Side-chain edits in a minibinder against a DUF2190 family protein

The target was a DUF2190 family protein, possibly just one domain of it.

Target sequence: MNNTHIVNPCGKAEFAAANAAYTNVAASAGTWNKGPDAVLVWATTNAYIEVGDSPTATSASTPIPANTIVLFKVPPGVTDTWSVSAIQIAANGTVYAKPINQG

Starting binder sequence: SDTVVMDVRLVIRWRDKNGDDKYLTLKRPIQNKDGTYTAEYTYEDADGNETDFDITYNTMEELIMDFMQMMEDADDDDDDDQ

In silico complex, binder last:
């Protein structure tokens, strides 16, 4: 039995899911107000991911595997809006993200 | 990393307008011999009754998009479904 993560999706009216296409140039998905403590992220190709206020993903950012939902915490210091940024590891793709709260 | 990031079950919890909690659990998808992907879900209603179901998709991308859309649709819907 592995660990169980319980997540509560955040309301669509304010925290709708977002996506962005990335290449070897970072792209940014979503513009959300503070509130959610986490975000579910997945990408169609392997990608580096960064979450925060005006993020720009680089090869120093967190890598995630293609087609795998990964939970990222929203940094507690965001005071305005935040986003999810992605840049390719080896191939163009699309990042998808949905703000959630952890249970 | 030889471990799928979701070595854990992902459980989505919604509270409906009556204050009752409902849960949807997504288990790790299975790739079928024909190259399609099957997502196995367990739905738990407010009384704790579990219903297992699965959906088969042509690609993993479609599987995950549908799951994310289900979250989006359920999350949106405090009083909309009246």
């Amino acid at each position: 039995m592995n660990n169980t993560h319980i997540v509560n999706p955040c309301g669509k009216a304010e925290f709708a899911a977002a996506n962005a296409a990335y290449t070897n140039v970072a792209a940014s998905a979503g513009t959300w107000n503070k509130g959610p403590d986490a975000v579910l992220v997945w990408a169609t190709t392997n990608a580096y991911i960064e979450v925060g206020d005006s993020p720009t993903a680089t090869s120093a950012s967190t890598p995630i595997p293609a087609n795998t939902i990964v939970l990222f915490k929203v940094p507690p210091g965001v005071t305005d809006t935040w986003s999810v940024s992605a840049i390719q590891i080896a191939a163009n793709g699309t990042v998808y993200a949905k703000p959630i709260n952890q249970g | 990393s030889d471990t799928v990031v979701m070595d854990v079950r992902l459980v989505i919890r919604w509270r409906d307008k009556n204050g009752d909690d409902k849960y949807l659990t997504l288990k790790r998808p299975i790739q079928n011999k024909d190259g399609t992907y099957t997502a196995e879900y367990t739905y738990e209603d407010a009384d704790g009754n579990e219903t297992d179901f699965d959906i088969t998709y042509n690609t993993m991308e479609e599987l995950i998009m549908d799951f994310m859309q289900m979250m989006e649709d359920a999350d949106d819907d405090d009083d909309d479904d009246q």

Nothing was measured in a lab: every structure and every outcome here was computed.

The first trial, R9L, was predicted to be binding-neutral. Arg9, on the binder's second strand, had made backbone hydrogen bonds with the target's Asn3 and His5, whereas leucine only grazed His5. Next door, the binder's Leu10 picked up the target's Leu40 and Ile69, which may have offset the loss. The starting design remained the baseline.

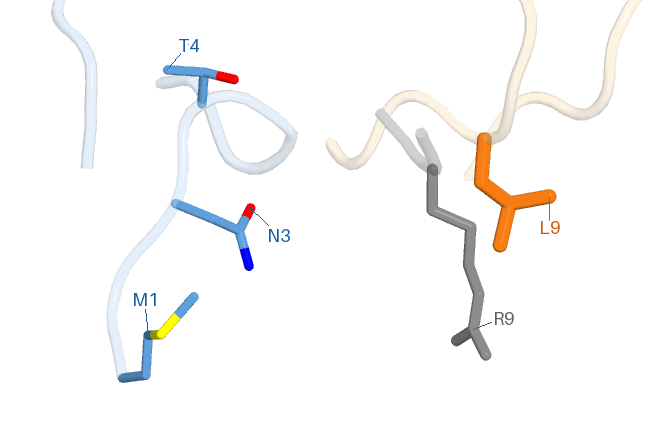
R9L, with the old side chain in gray, the new one in orange, and the target's Met1, Asn3 and Thr4 in blue. In every panel, a dashed line is a polar contact in that particular model; the description keeps to bonds found in a majority of the models.

In the D75H variant, the binder's predicted hold on the target was essentially unchanged. Asp75, in a loop after the binder's helix, had rested against the target's Gly11. Histidine kept that contact and also reached the target's Pro9, to no evident benefit, so the edit was left behind.

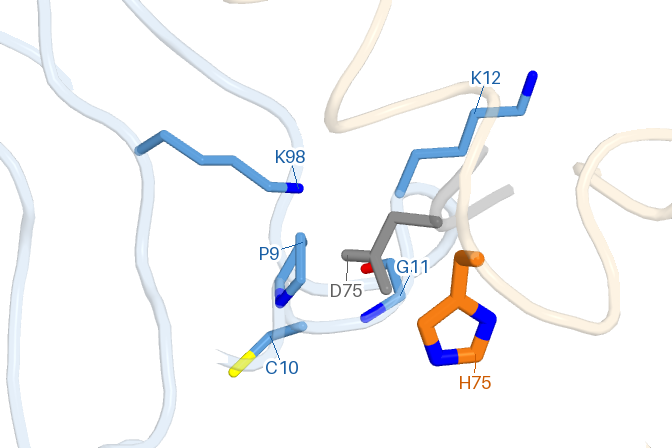
D75H beside the target's Pro9, Gly11 and Lys12.

Variant E61D behaved as an improved binder in the prediction. Glu61, on the binder's helix, had lain against the target's Trp42 and Thr44. Aspartate, one carbon shorter, instead touched and hydrogen-bonded to the target's Tyr96, while the binder's Leu26 gained a contact with Trp42. The shorter acid perhaps found a better polar partner, though several other contacts shifted too. E61D entered the baseline.

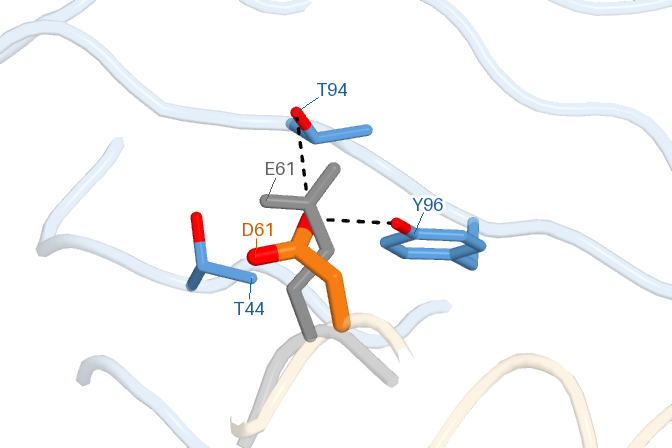
E61D near the target's Thr44, Thr94 and Tyr96, with the old binder laid onto the new pose.

Predicted binding for M71W was far worse than the baseline's. Met71, on the binder's helix, had nestled among the target's Pro9, Leu40 and Lys98. With tryptophan there, the complex could not be modelled reliably, so there were no new contacts to read. A rigid double ring plausibly did not fit where a flexible chain had.

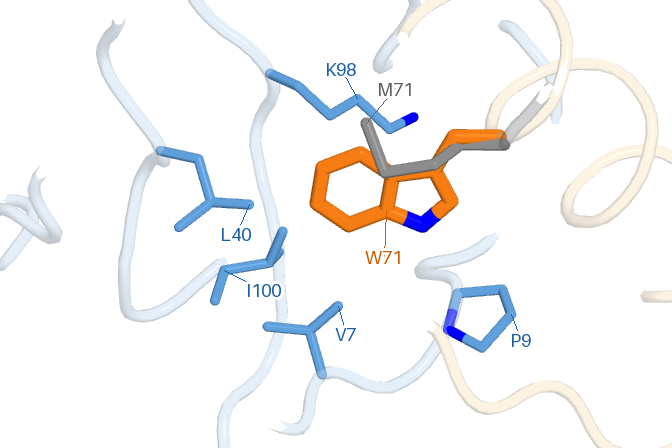
M71W with the target's Pro9, Leu40 and Lys98.

V11T was a predicted gain for binding. On the binder's second strand, threonine did just what valine had done, making backbone hydrogen bonds with the target's His5 and Val7 and touching its Ile6. Both residues are beta-branched and suit strands. The differences lay elsewhere: the binder's Asp2 formed a backbone hydrogen bond with the target's Lys73, and the binder's Thr3 met the target's Val70 and Phe72. How the new hydroxyl encouraged that was unclear. V11T joined E61D in the baseline.

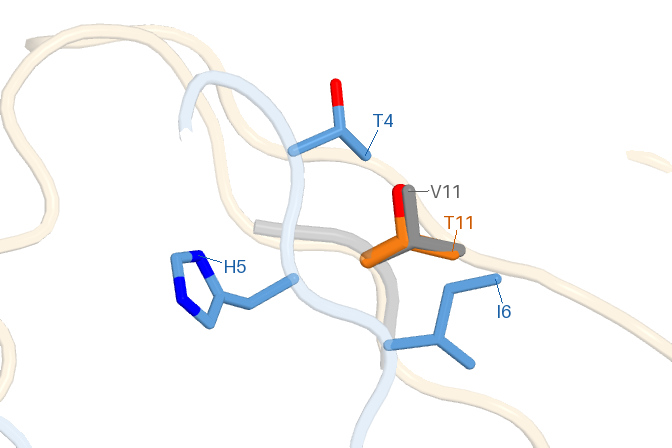
V11T alongside the target's Thr4, His5 and Ile6.

In the I64K variant, the modelled grip on the target was weaker. Ile64, on the binder's helix, had sat against the target's Trp42 and Tyr96. Lysine kept both, added the target's Ala43 and Thr44, and hydrogen-bonded to its Asn67. Yet farther along the helix, the binder's Met68 lost the target's Lys98. A long, charged chain may have suited this aromatic surface less well than a compact hydrophobic one.

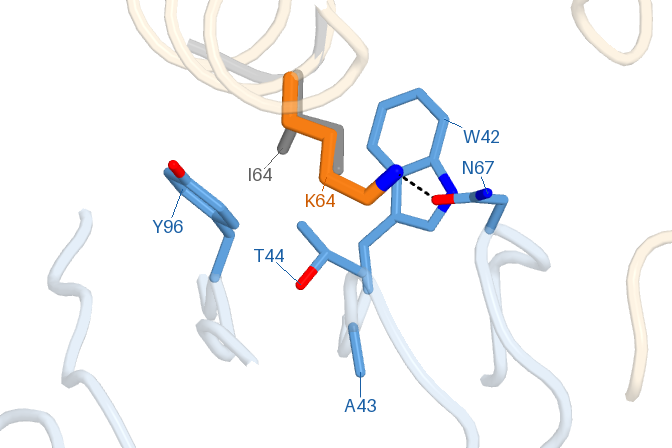
I64K among the target's Trp42, Thr44, Asn67 and Tyr96.

Variant D61Y was modelled as a severely compromised binder. Like aspartate, tyrosine at this helix position hydrogen-bonded to the target's Tyr96, and it also touched the target's Trp42. But the binder's Asp2 and Thr3 lost the target's Lys73 and Phe72, respectively. The hydrogen bond alone was apparently not enough. Since glutamate had also done worse than aspartate, small size may have mattered.

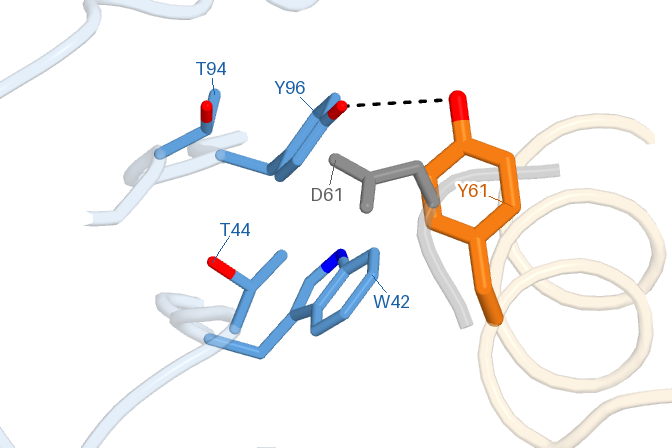
D61Y with the target's Trp42, Thr44 and Tyr96.

For I64Y, computed binding fell far below the baseline. Tyrosine kept isoleucine's contact with the target's Trp42 but exchanged the target's Tyr96 for Asn67 and Ile69. The binder's Leu26 and Pro29 both came away from Trp42, suggesting that the ring had disturbed the group of side chains gathered around it.

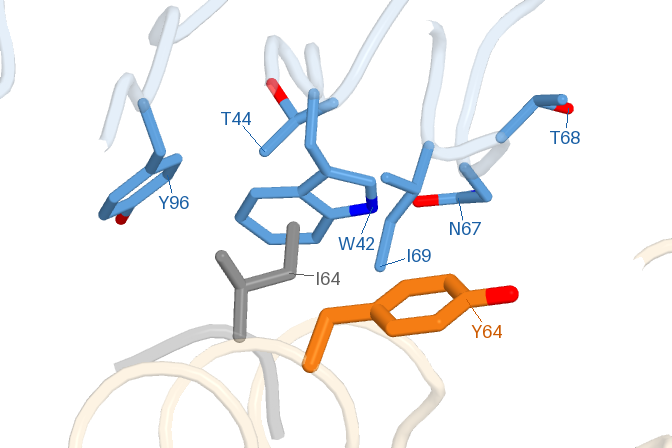
I64Y near the target's Trp42, Asn67, Ile69 and Tyr96.

E72D came out as a gain for predicted binding. Glu72, on the binder's helix, had formed a salt bridge with the target's Lys98 and a hydrogen bond to the backbone of its Ala17. Aspartate kept both, along with contacts to the target's Lys12 and Ala16, while giving up some packing against Ala17 and Lys98. A shorter chain has less freedom to lose on binding, which might explain the benefit. E72D was carried forward with E61D and V11T.

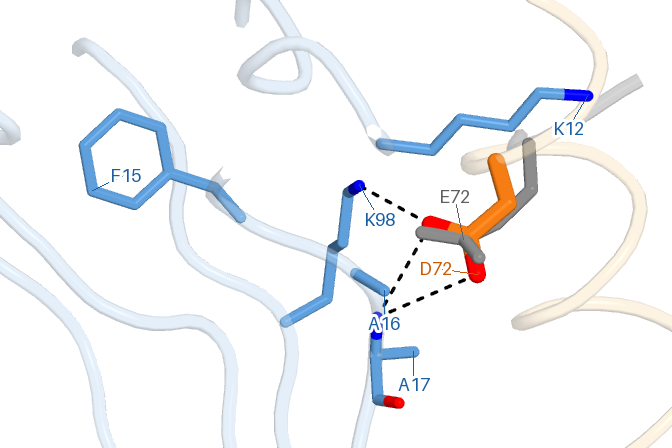
E72D with the target's Lys12, Ala16, Ala17 and Lys98.

In the I64F variant, the binder's computed hold was much weaker. Phenylalanine retained isoleucine's partners on the target, Trp42 and Tyr96, and added Thr44 and Asn67. However, the binder's Leu26 again left Trp42, and its Asp2 lost the backbone bond to the target's Lys73. Tyrosine's hydroxyl was therefore unlikely to have been the whole problem. All three replacements were larger than isoleucine, and crowding seemed the common thread.

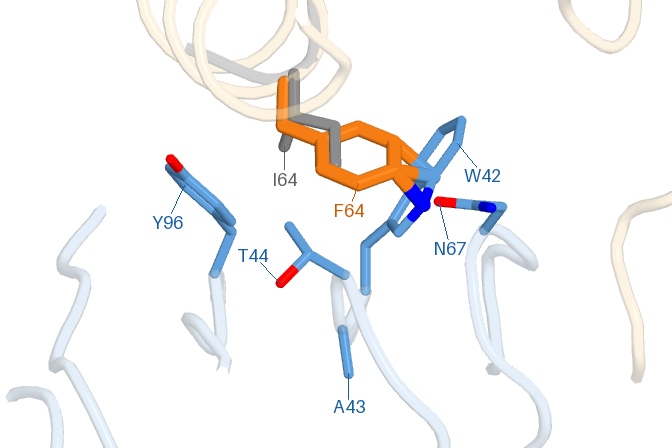
I64F among the target's Trp42, Thr44, Asn67 and Tyr96.

Variant M71L behaved as a poorer binder in the prediction. On the binder's helix, leucine still touched the target's Pro9 and Lys98 but no longer reached its Leu40. Taken with the tryptophan result, this suggested that being hydrophobic was insufficient, and that the site favored methionine's slender, flexible reach.

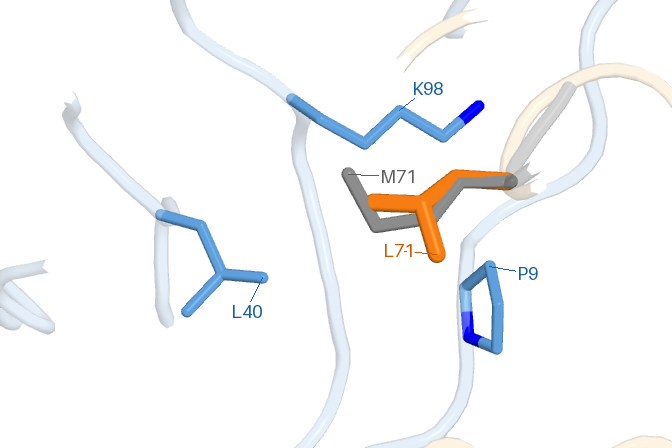
M71L with the target's Pro9, Leu40 and Lys98.

Predicted binding for D75G was about equal to the baseline's. Without a side chain, this binder loop position traded its contact with the target's Gly11 for faint brushes along Pro9 to Lys12. Elsewhere, the binder's Asp2 gained a salt bridge with the target's Lys73. The side chain of Asp75 seemed to contribute little, and the baseline stayed as it was.

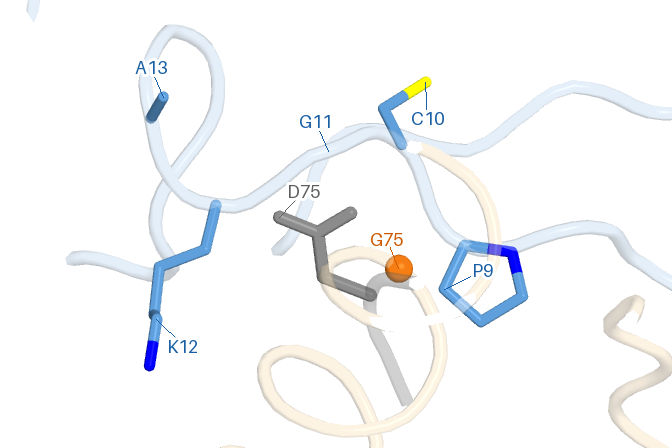
D75G beside the target's loop region from Pro9 to Ala13.

D7E was a large predicted loss for binding. Neither acid, in the loop between the binder's first two strands, made a lasting contact with the target. Yet the binder's Asp2, Thr3 and Val4 lost their links to the target's Lys73, Phe72 and Leu71, respectively. Aspartate often stabilizes turns, so it may have been positioning the first strand for pairing with the target.

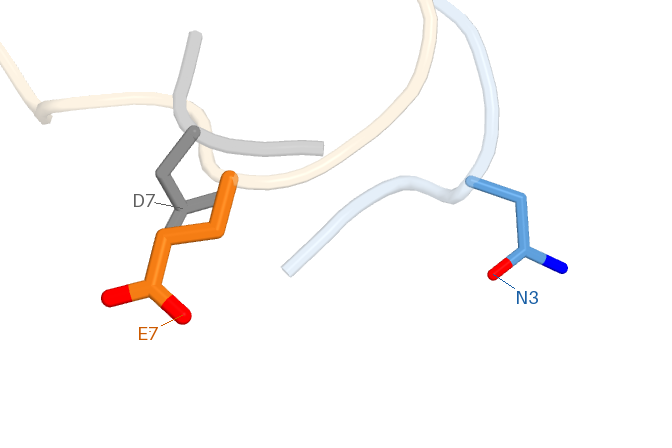
D7E near the target's Asn3.

In the D75N variant, the modelled hold on the target stayed about the same. Asparagine replaced the binder loop's contact with the target's Gly11 by a hydrogen bond to the backbone of its Pro9. As with histidine and glycine, removing the charge made little difference, and the edit was not kept.

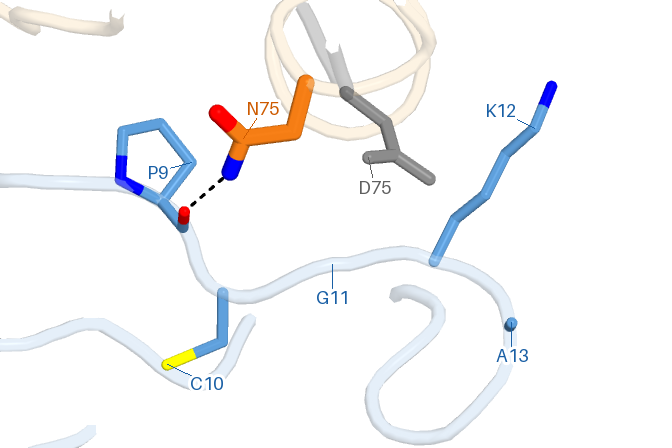
D75N beside the target's Pro9, Cys10 and Gly11.

Variant F67Y was predicted to be a badly compromised binder. Phe67, on the binder's helix, had leaned on the target's Trp42. Tyrosine did so too and also touched the target's Ile69, but the binder's Thr3 and Val5 both lost the target's Val70. A polar hydroxyl may have been costly in these hydrophobic surroundings.

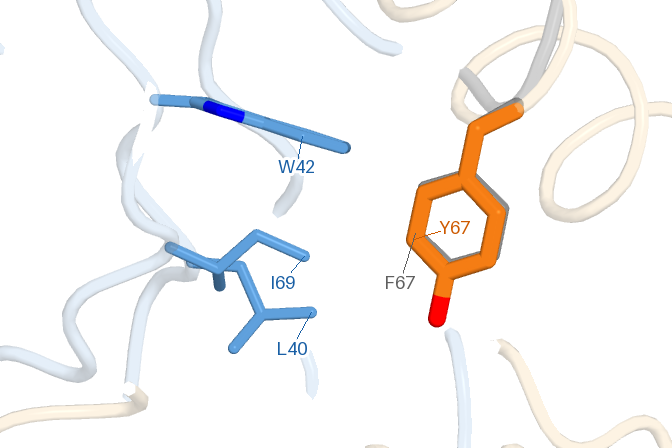
F67Y with the target's Leu40, Trp42 and Ile69.

For F67H, expected binding was far below the baseline. Histidine preserved the contact with the target's Trp42, but the binder's Thr3 and Val5 again let go of the target's Val70. A smaller ring had now fared poorly as well as a larger one, which pointed to polarity more than size.

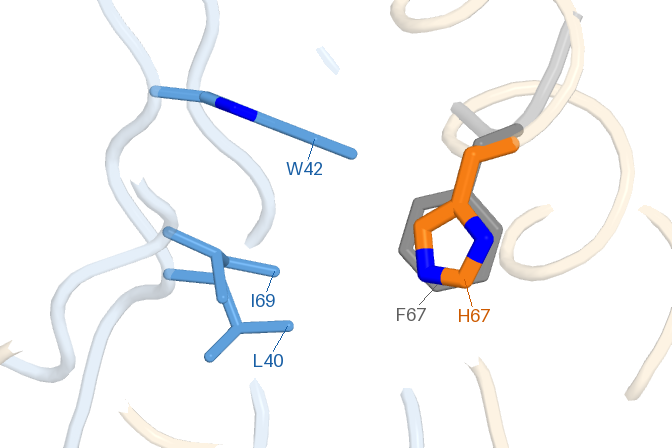
F67H with the target's Leu40, Trp42 and Ile69.

V4F was a loss for computed binding. Val4, on the binder's first strand, had touched the target's His5 and made a backbone hydrogen bond with its Leu71. Phenylalanine sustained neither, and the binder's Val5 lost the target's Val70. The bulky ring probably kept the strand from lying close enough to pair.

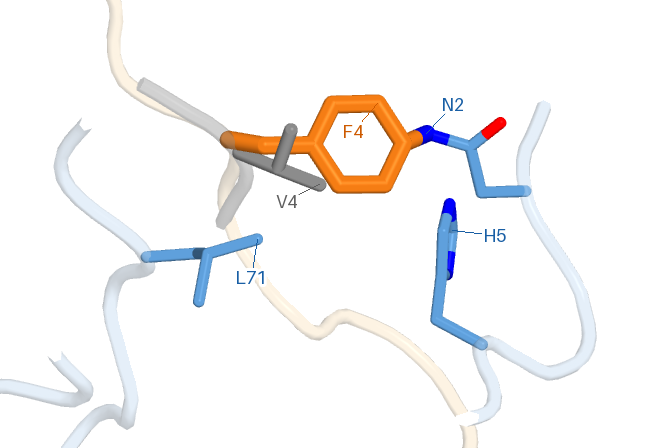
V4F near the target's Asn2, His5 and Leu71.

In the L10V variant, the binder's predicted hold was weaker. On the binder's second strand, valine touched the target's Val7 and Ile69, just as leucine had. But the binder's Asp2 lost the target's Lys73, and its Thr3 lost the target's Val70 and Phe72. The shorter side chain may have filled the space less fully, though its own contacts did not explain the loss.

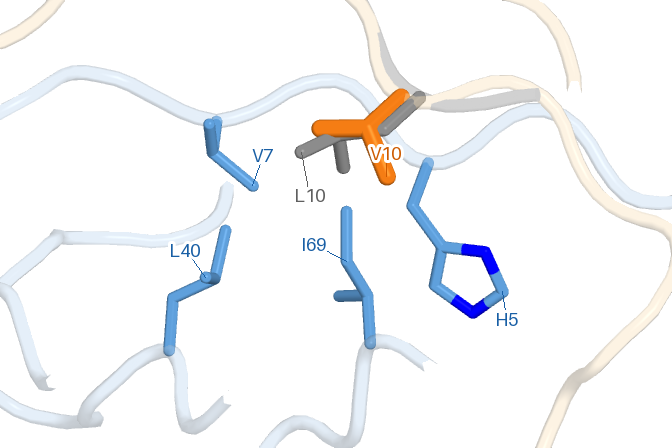
L10V with the target's His5, Val7, Leu40 and Ile69.

The best design overall was thus V11T+E61D+E72D. It was predicted to bind far better than the starting design, with a confidently modelled interface.

Final binder sequence: SDTVVMDVRLTIRWRDKNGDDKYLTLKRPIQNKDGTYTAEYTYEDADGNETDFDITYNTMDELIMDFMQMMDDADDDDDDDQ

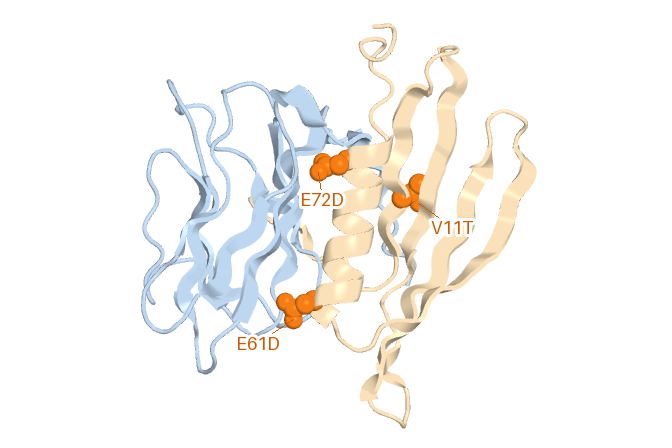
The whole final complex, with the target in pale blue, the binder in pale orange, and the side chains that differ from the start as orange spheres.

So what did this target want from a binder? The predictions favored backbone pairing in two places: the binder's Thr11 and Arg13 with the target's His5 to Val7, and the binder's Asp2, Val4 and Met6 with the target's Lys73, Leu71 and Ile69. Contacts near the binder's N-terminus slipped in many of the weaker variants, even after distant edits. Around those strands, the preferred binder residues were a small valine at position 4, aspartate in the loop at 7, leucine over valine at 10, and threonine over valine at 11.

On the binder's helix, the predictions favored closely fitted hydrophobic side chains: compact Ile64 and nonpolar Phe67 against the target's Trp42, and flexible Met71 reaching its Leu40. They also favored short acids, with the binder's Asp61 at the target's Tyr96 and its Asp72 at the target's Lys98 and Ala17 backbone. Binder position 75 tolerated everything tried, and position 9 accepted leucine. The things to avoid were added bulk at binder positions 4, 61, 64 and 71, a charged lysine at 64, leucine at 71, polar rings at 67, and a longer acid at 7. Touching more of the target did not, by itself, improve predicted binding.